# Substitutions in a minibinder against a CdiI immunity protein

The target was a CdiI immunity protein domain-containing protein from Hyphomicrobiales.

Target sequence: MSEADDLFELDQLIRAYLHQDMELEAASVPEAIGRYARLNDERTKASLAAAMDLFLHRFHNDLHAEFARRYRYDFMPDELGLDVPGFFQMVRAILADPAAYRRYETGGRAAHG

Starting binder: SSFLELMEELIEEFFEVVEETTDTEEIIEILRKRFAEFIEEFEEENPDTEEGWKSIRLFYKVYGFMIQKVLKNQ

Co-folded model of the target and the binder:
Amino acid sequence: MSEADDLFELDQLIRAYLHQDMELEAASVPEAIGRYARLNDERTKASLAAAMDLFLHRFHNDLHAEFARRYRYDFMPDELGLDVPGFFQMVRAILADPAAYRRYETGGRAAHG
Amino acid sequence: SSFLELMEELIEEFFEVVEETTDTEEIIEILRKRFAEFIEEFEEENPDTEEGWKSIRLFYKVYGFMIQKVLKNQ
Repeated sequence: MSEADDLFELDQLIRAYLHQDMELEAASVPEAIGRYARLNDERTKASLAAAMDLFLHRFHNDLHAEFARRYRYDFMPDELGLDVPGFFQMVRAILADPAAYRRYETGGRAAHG
Repeated sequence: SSFLELMEELIEEFFEVVEETTDTEEIIEILRKRFAEFIEEFEEENPDTEEGWKSIRLFYKVYGFMIQKVLKNQ
């Protein structure tokens, strides 16, 4: 089982939903995550959650650098003023309640700018 | 072995899978594994550049489109 297979749904979220051209489909990163949550089934969302856990455990000594190595051309949590664990916590919260994504737009001034 | 050849093969496989398989979960699992395999193959031969990552991003976008179609039809 390759790393691409193990982390596939994290890659899918970041590269397909959050990349720099995302404004064609969503007005903000939290809204894009909400869109992911509505468009995907429960098994897919569980795979995303597992991929985030795996990322945190596998790369615990180097989270920012590894996230940047994979996604620097797509999206970085720094745009929201978050570190990687904080970003994953936001993703989990929106997966659990997609309609609540707006909490993370304005209240996250440092998170979005 | 080029990006276009891999993508054409994935598109052909999508139509075959949806014709032969009616179980949504099975279709998604097959597609995810195939995309992961082709993406890994493409990554091994491509430079770590913005253009290389744009091609990889397109694999994920096409996958997302295919999954949305599968889920919408179920």

All structures and binding effects here were computed rather than measured, and may be mistaken.

## Mutant 1: R32N, E50L, Y60D

This mutant was predicted to bind far more weakly than the starting design, the first baseline, and had no reliable pose. Binder Arg32 had paired with target Asp5, and binder Glu50 had rested on target Tyr73. Tyr60, on the binder's third helix, had packed against target Phe8, Asp11, Gln12 and Arg15. A short aspartate there may have left a gap and repelled Asp11.

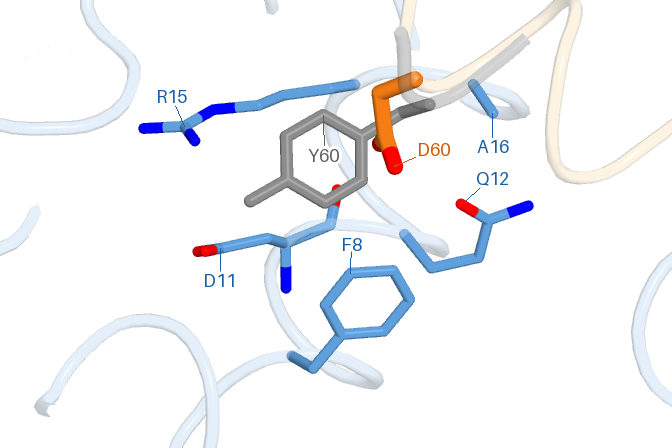
Y60D, overlaid on the earlier pose by target Phe8, Asp11, Gln12 and Arg15, with the old side chain gray, the new orange and the target blue. Only one of the repeated predictions is pictured each time, with dashes for its possible hydrogen bonds; only those that persist from model to model count as bonds in the text.

## Mutant 2: E40K, R57Y, Y60F

Predicted binding was far weaker, with no dependable placement. Phenylalanine lacks the hydroxyl of binder Tyr60, which had hydrogen-bonded to target Asp11 and Arg15. Tyrosine could not reproduce binder Arg57's salt bridge to target Asp74, and E40K replaced a hydrogen-bond partner of target Ser2. Any of these could have mattered.

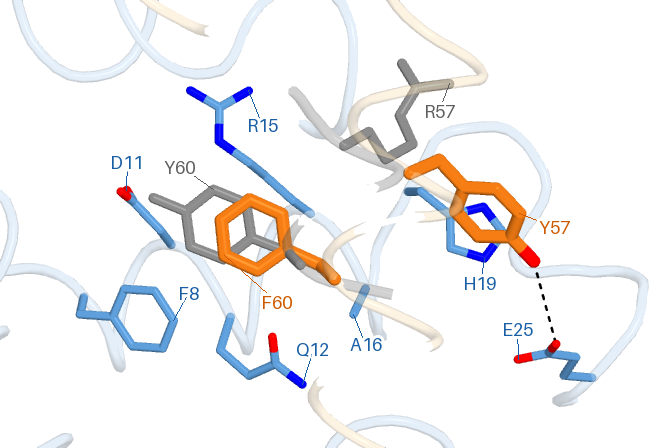
Y60F and R57Y near target Asp11, Arg15 and His19.

## Mutant 3: I56Q, Y63L, L71K

These substitutions were also predicted to weaken binding greatly, leaving the pose uncertain. All lay on the binder's third helix, where Ile56 had met target Arg15, Tyr63 target Phe8 and Gln12, and Leu71 target Asn40 and Asp41. Trading greasy or aromatic side chains for polar or smaller ones plausibly loosened that packing.

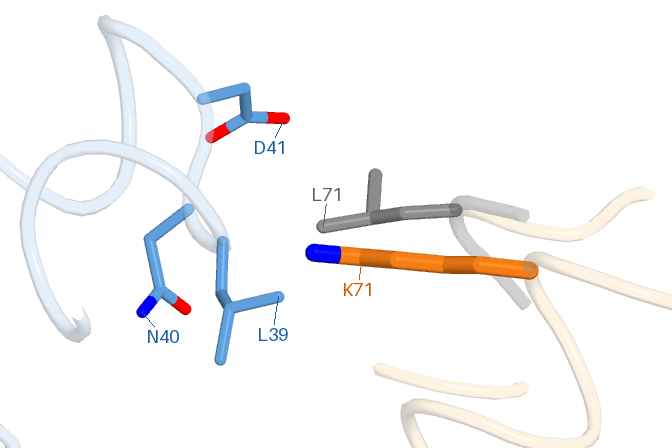
L71K beside target Leu39, Asn40 and Asp41.

## Mutant 4: A36D, K61E

The pair was predicted to bind much more weakly and could not be placed reliably. A36D put a charge where the binder had touched target Phe8. K61E reversed the charge of a side chain that had lain along target Ala16 and hydrogen-bonded to His19, perhaps a poor choice against this acidic protein.

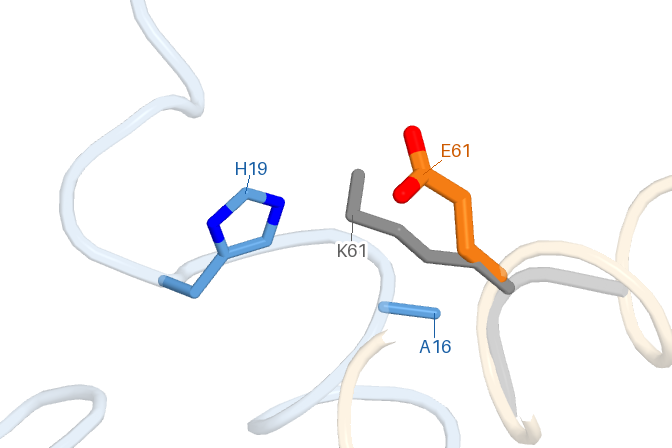
K61E, overlaid on the earlier pose, with target Ala16 and His19.

## Mutant 5: I39L, Y60L, L71T

Far weaker binding was predicted, again without a trustworthy pose. Binder Ile39 had only grazed target Phe8, so the likelier causes were the loss of the ring and polar group at binder position 60, or the shortening of binder Leu71.

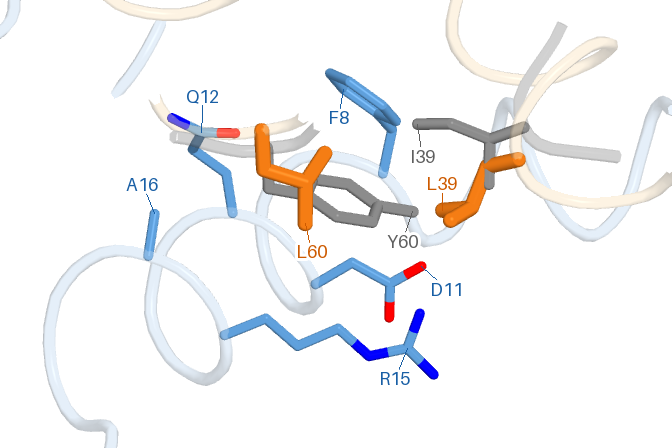
Y60L and I39L near target Phe8, Gln12 and Arg15.

## Mutant 6: R32N, Y63T

This mutant was predicted to bind much more weakly, and its position was unresolved. Binder Arg32 and Tyr63 had both packed against target Phe8. Their shorter replacements probably covered less of that ring, and asparagine could not form a salt bridge with target Asp5.

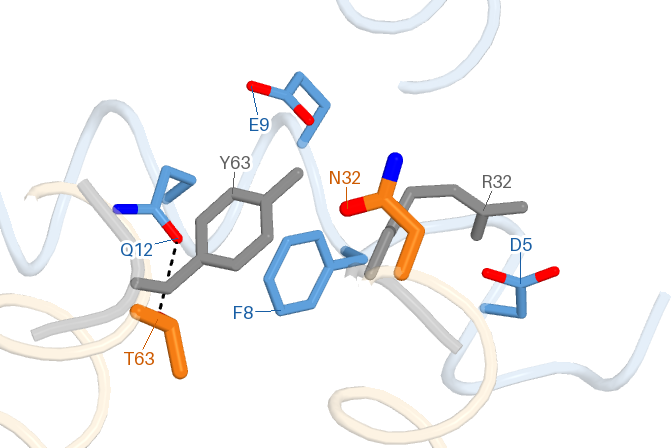
Y63T and R32N with target Asp5, Phe8 and Gln12.

## Mutant 7: Y63L, Q68E

Here too, predicted binding fell steeply and no convincing pose emerged. Binder Gln68 had only brushed target Tyr17, Arg35 and Leu39. Losing the binder's Tyr63 ring was therefore the stronger suspect, although the added charge could have contributed.

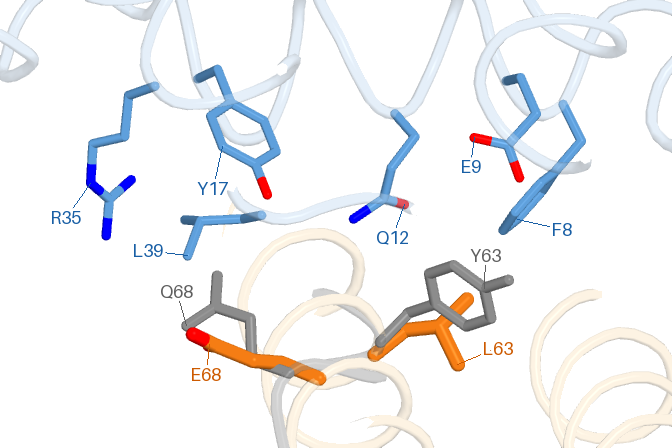
Y63L and Q68E near target Phe8, Gln12, Tyr17 and Leu39.

## Mutant 8: A36K, E40Y

These second-helix substitutions were predicted to bind more weakly. Binder Lys36 kept contact with target Phe8 and gained a salt bridge to Asp6, but binder Tyr40 gave up the hydrogen bond to target Ser2. The binder's Arg32 lost target Asp5, and its Glu43 came near the like-charged target Asp11. The larger side chains may have shifted the helix.

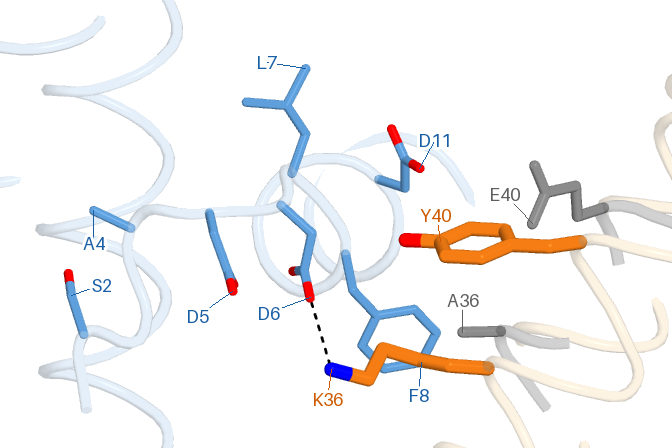
A36K and E40Y with target Ser2, Asp6 and Phe8.

## Mutant 9: E43Y, K61G

The prediction was for much weaker binding. Binder Tyr43 made no lasting contact in place of the salt bridge to target Arg15. Binder Gly61 lost target His19 and scarcely reached Ala16, while the backbone hydrogen bond from binder Tyr60 to target Gln12 disappeared. Glycine may also have destabilized the helix.

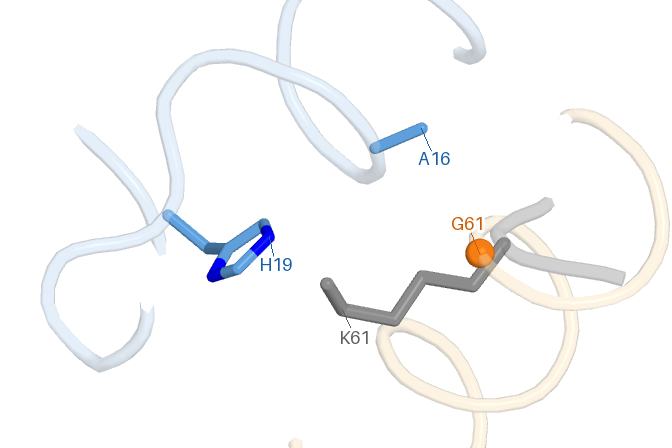
K61G beside target Ala16 and His19.

## Mutant 10: E25N, Y60H, G64A

This mutant was predicted to bind more tightly and became the baseline. Binder His60 kept the tyrosine's packing partners and its hydrogen bond to target Arg15, exchanging the bond to Asp11 for an additional one to Gln12. Binder Ala64, a better helix former than glycine, now packed against target Tyr17. These changes apparently outweighed binder Asn25's loss of the salt bridge to target Arg43, though none was tested alone.

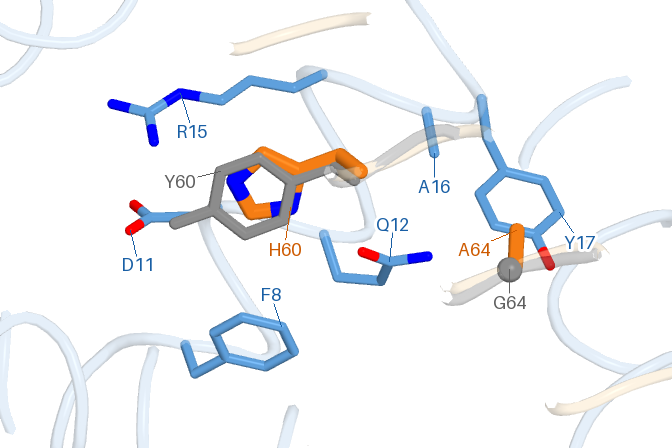
Y60H and G64A with target Phe8, Gln12, Arg15 and Tyr17.

## Mutant 11: E29Q, I56V, R57H

Against the new baseline, predicted binding was weaker. Binder Val56 still met target Arg15, and binder Gln29 skimmed target Arg43. Binder His57 hydrogen-bonded to target His19 but lost the arginine's links to target Asp74 and the Tyr73 backbone, suggesting that this position needed reach and positive charge.

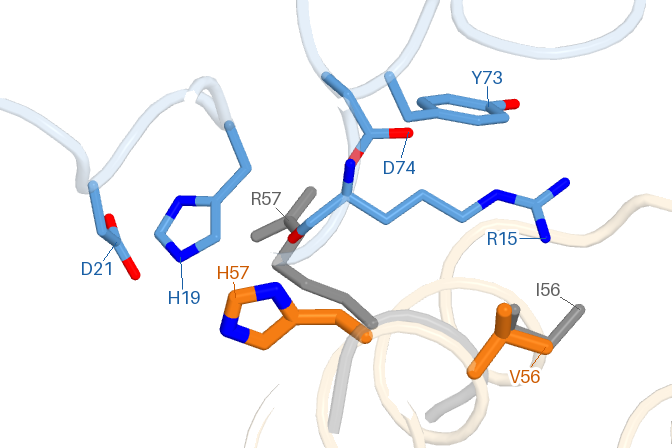
R57H and I56V near target Arg15, His19, Tyr73 and Asp74.

## Mutant 12: A36K, Y63F, A64I

The three together were predicted to bind far more weakly. Binder Lys36 and Phe63 kept their predecessors' packing, but binder Ile64 touched target Tyr17 only lightly. Binder His60 lost contact with target Phe8 and its backbone bond to Gln12. The added bulk may have wedged the helices away from the target.

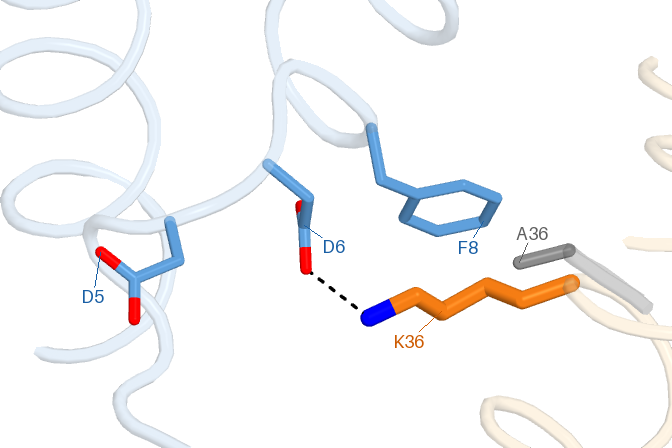
A36K beside target Asp5, Asp6 and Phe8.

## Mutant 13: E43Y, K61V

Predicted binding was essentially unchanged, so the baseline stayed. Binder Val61 gave up the hydrogen bond to target His19 and a salt bridge to target Glu25. Perhaps in compensation, binder Tyr43 hydrogen-bonded to target Arg69 and binder Arg57 paired with target Asp21. E43Y had also appeared in mutant 9, hinting that glycine was the trouble there, although the baselines differed.

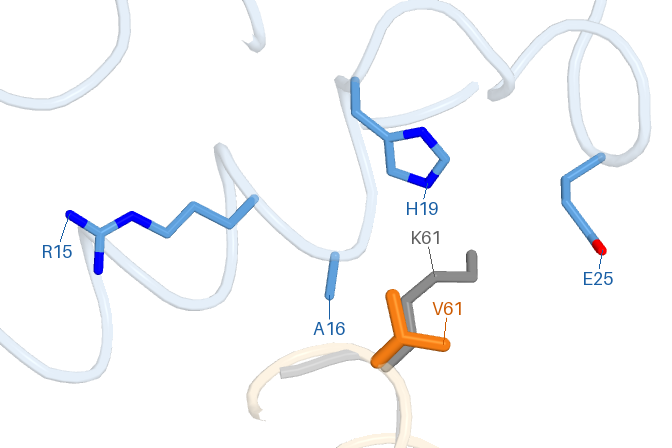
K61V with target Ala16, His19 and Glu25.

## Mutant 14: A36I, Y63D

This mutant was predicted to bind more weakly. Binder Ile36 added contact with target Asp5, whereas binder Asp63 hydrogen-bonded to target Gln12 but no longer covered Phe8. Binder His60 also stopped packing against both Phe8 and Gln12, suggesting that Tyr63 had helped to seat it.

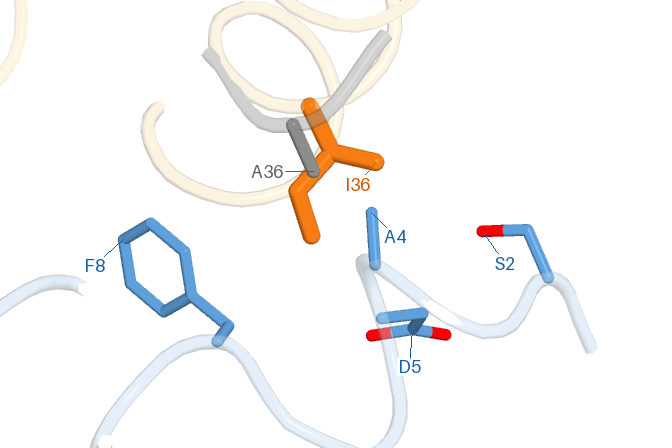
A36I near target Asp5 and Phe8.

## Mutant 15: Y63M, Q68I

A large drop in binding was predicted. Binder Met63 still met target Phe8 and Gln12, and binder Ile68 still met target Leu39. Binder His60 lost its packing and backbone bond with target Gln12, but the contacts did not fully explain so large an effect.

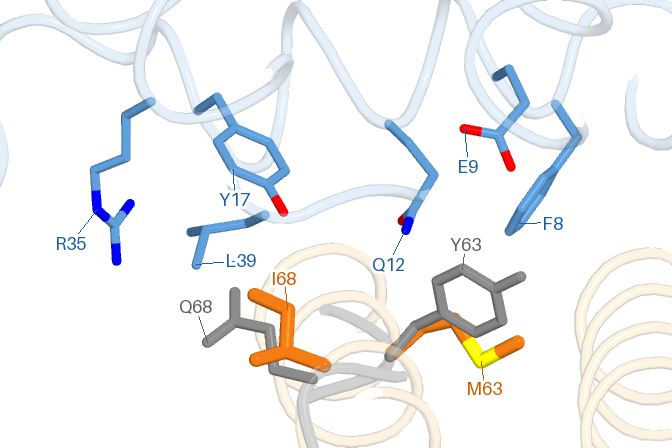
Y63M and Q68I with target Phe8, Gln12 and Leu39.

## Mutant 16: E29D, T49P

With these substitutions the binder was predicted to bind more tightly, and both were carried forward. Binder Asp29 formed a salt bridge with target Arg43, which the longer glutamate had not held. Binder Pro49, like threonine, only grazed target Tyr73, but may have stiffened the start of the third helix. Binder Arg57 gained target Asp21, while binder Asp48 lost target Arg72. Either substitution could have driven the gain.

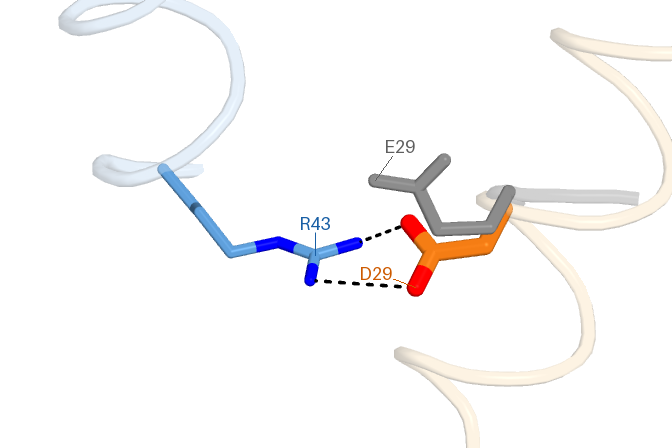
E29D beside target Arg43.

## Mutant 17: R34K, W53A

The pair was predicted to bind about as tightly as the baseline and was not kept. Binder position 34 made no steady contact before or after. Binder Ala53 still touched target Tyr73, so the large tryptophan ring seemed dispensable.

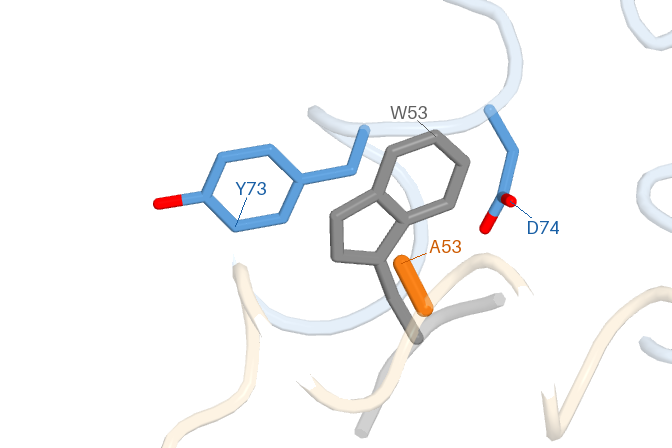
W53A near target Tyr73 and Asp74.

## The final design

Mutant 16 was the best overall. It carried E25N, E29D, T49P, Y60H and G64A, and was predicted to bind more tightly than the starting design, with a confidently modelled interface.

Final binder: SSFLELMEELIEEFFEVVEETTDTNEIIDILRKRFAEFIEEFEEENPDPEEGWKSIRLFHKVYAFMIQKVLKNQ

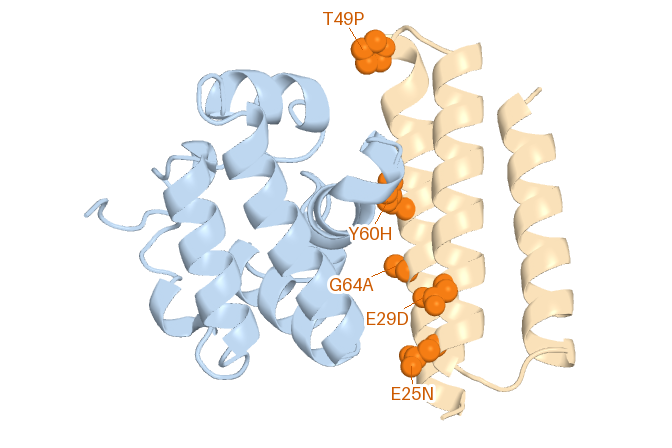
The final complex, with the target pale blue, the binder pale orange and the changed side chains as orange spheres.

## What the predictions favored

The interface centred on target Phe8, Gln12 and Arg15. At binder position 60, the predictions favored a ring able to hydrogen-bond, as in histidine or tyrosine. They also favored Tyr63 against target Phe8 and Gln12, and small alanines at binder positions 36 and 64, facing target Phe8 and Tyr17. Every mutant that replaced Tyr63 or Ala36 fared worse, though always alongside other substitutions.

Around this core, the favored binder had Arg32 by target Asp5 and Phe8, Arg57 reaching target Asp21 and Asp74, and Asp29 pairing with target Arg43. Its Ile56 and Leu71 supplied hydrophobic packing. Binder Trp53 appeared replaceable, and position 61 tolerated valine in one pairing.

The predictions argued against glycine or glutamate at binder position 61, extra bulk at 36 or 64, and aspartate or purely nonpolar side chains at 60. New salt bridges did not rescue mutants in which position 60 lost its hold on target Gln12.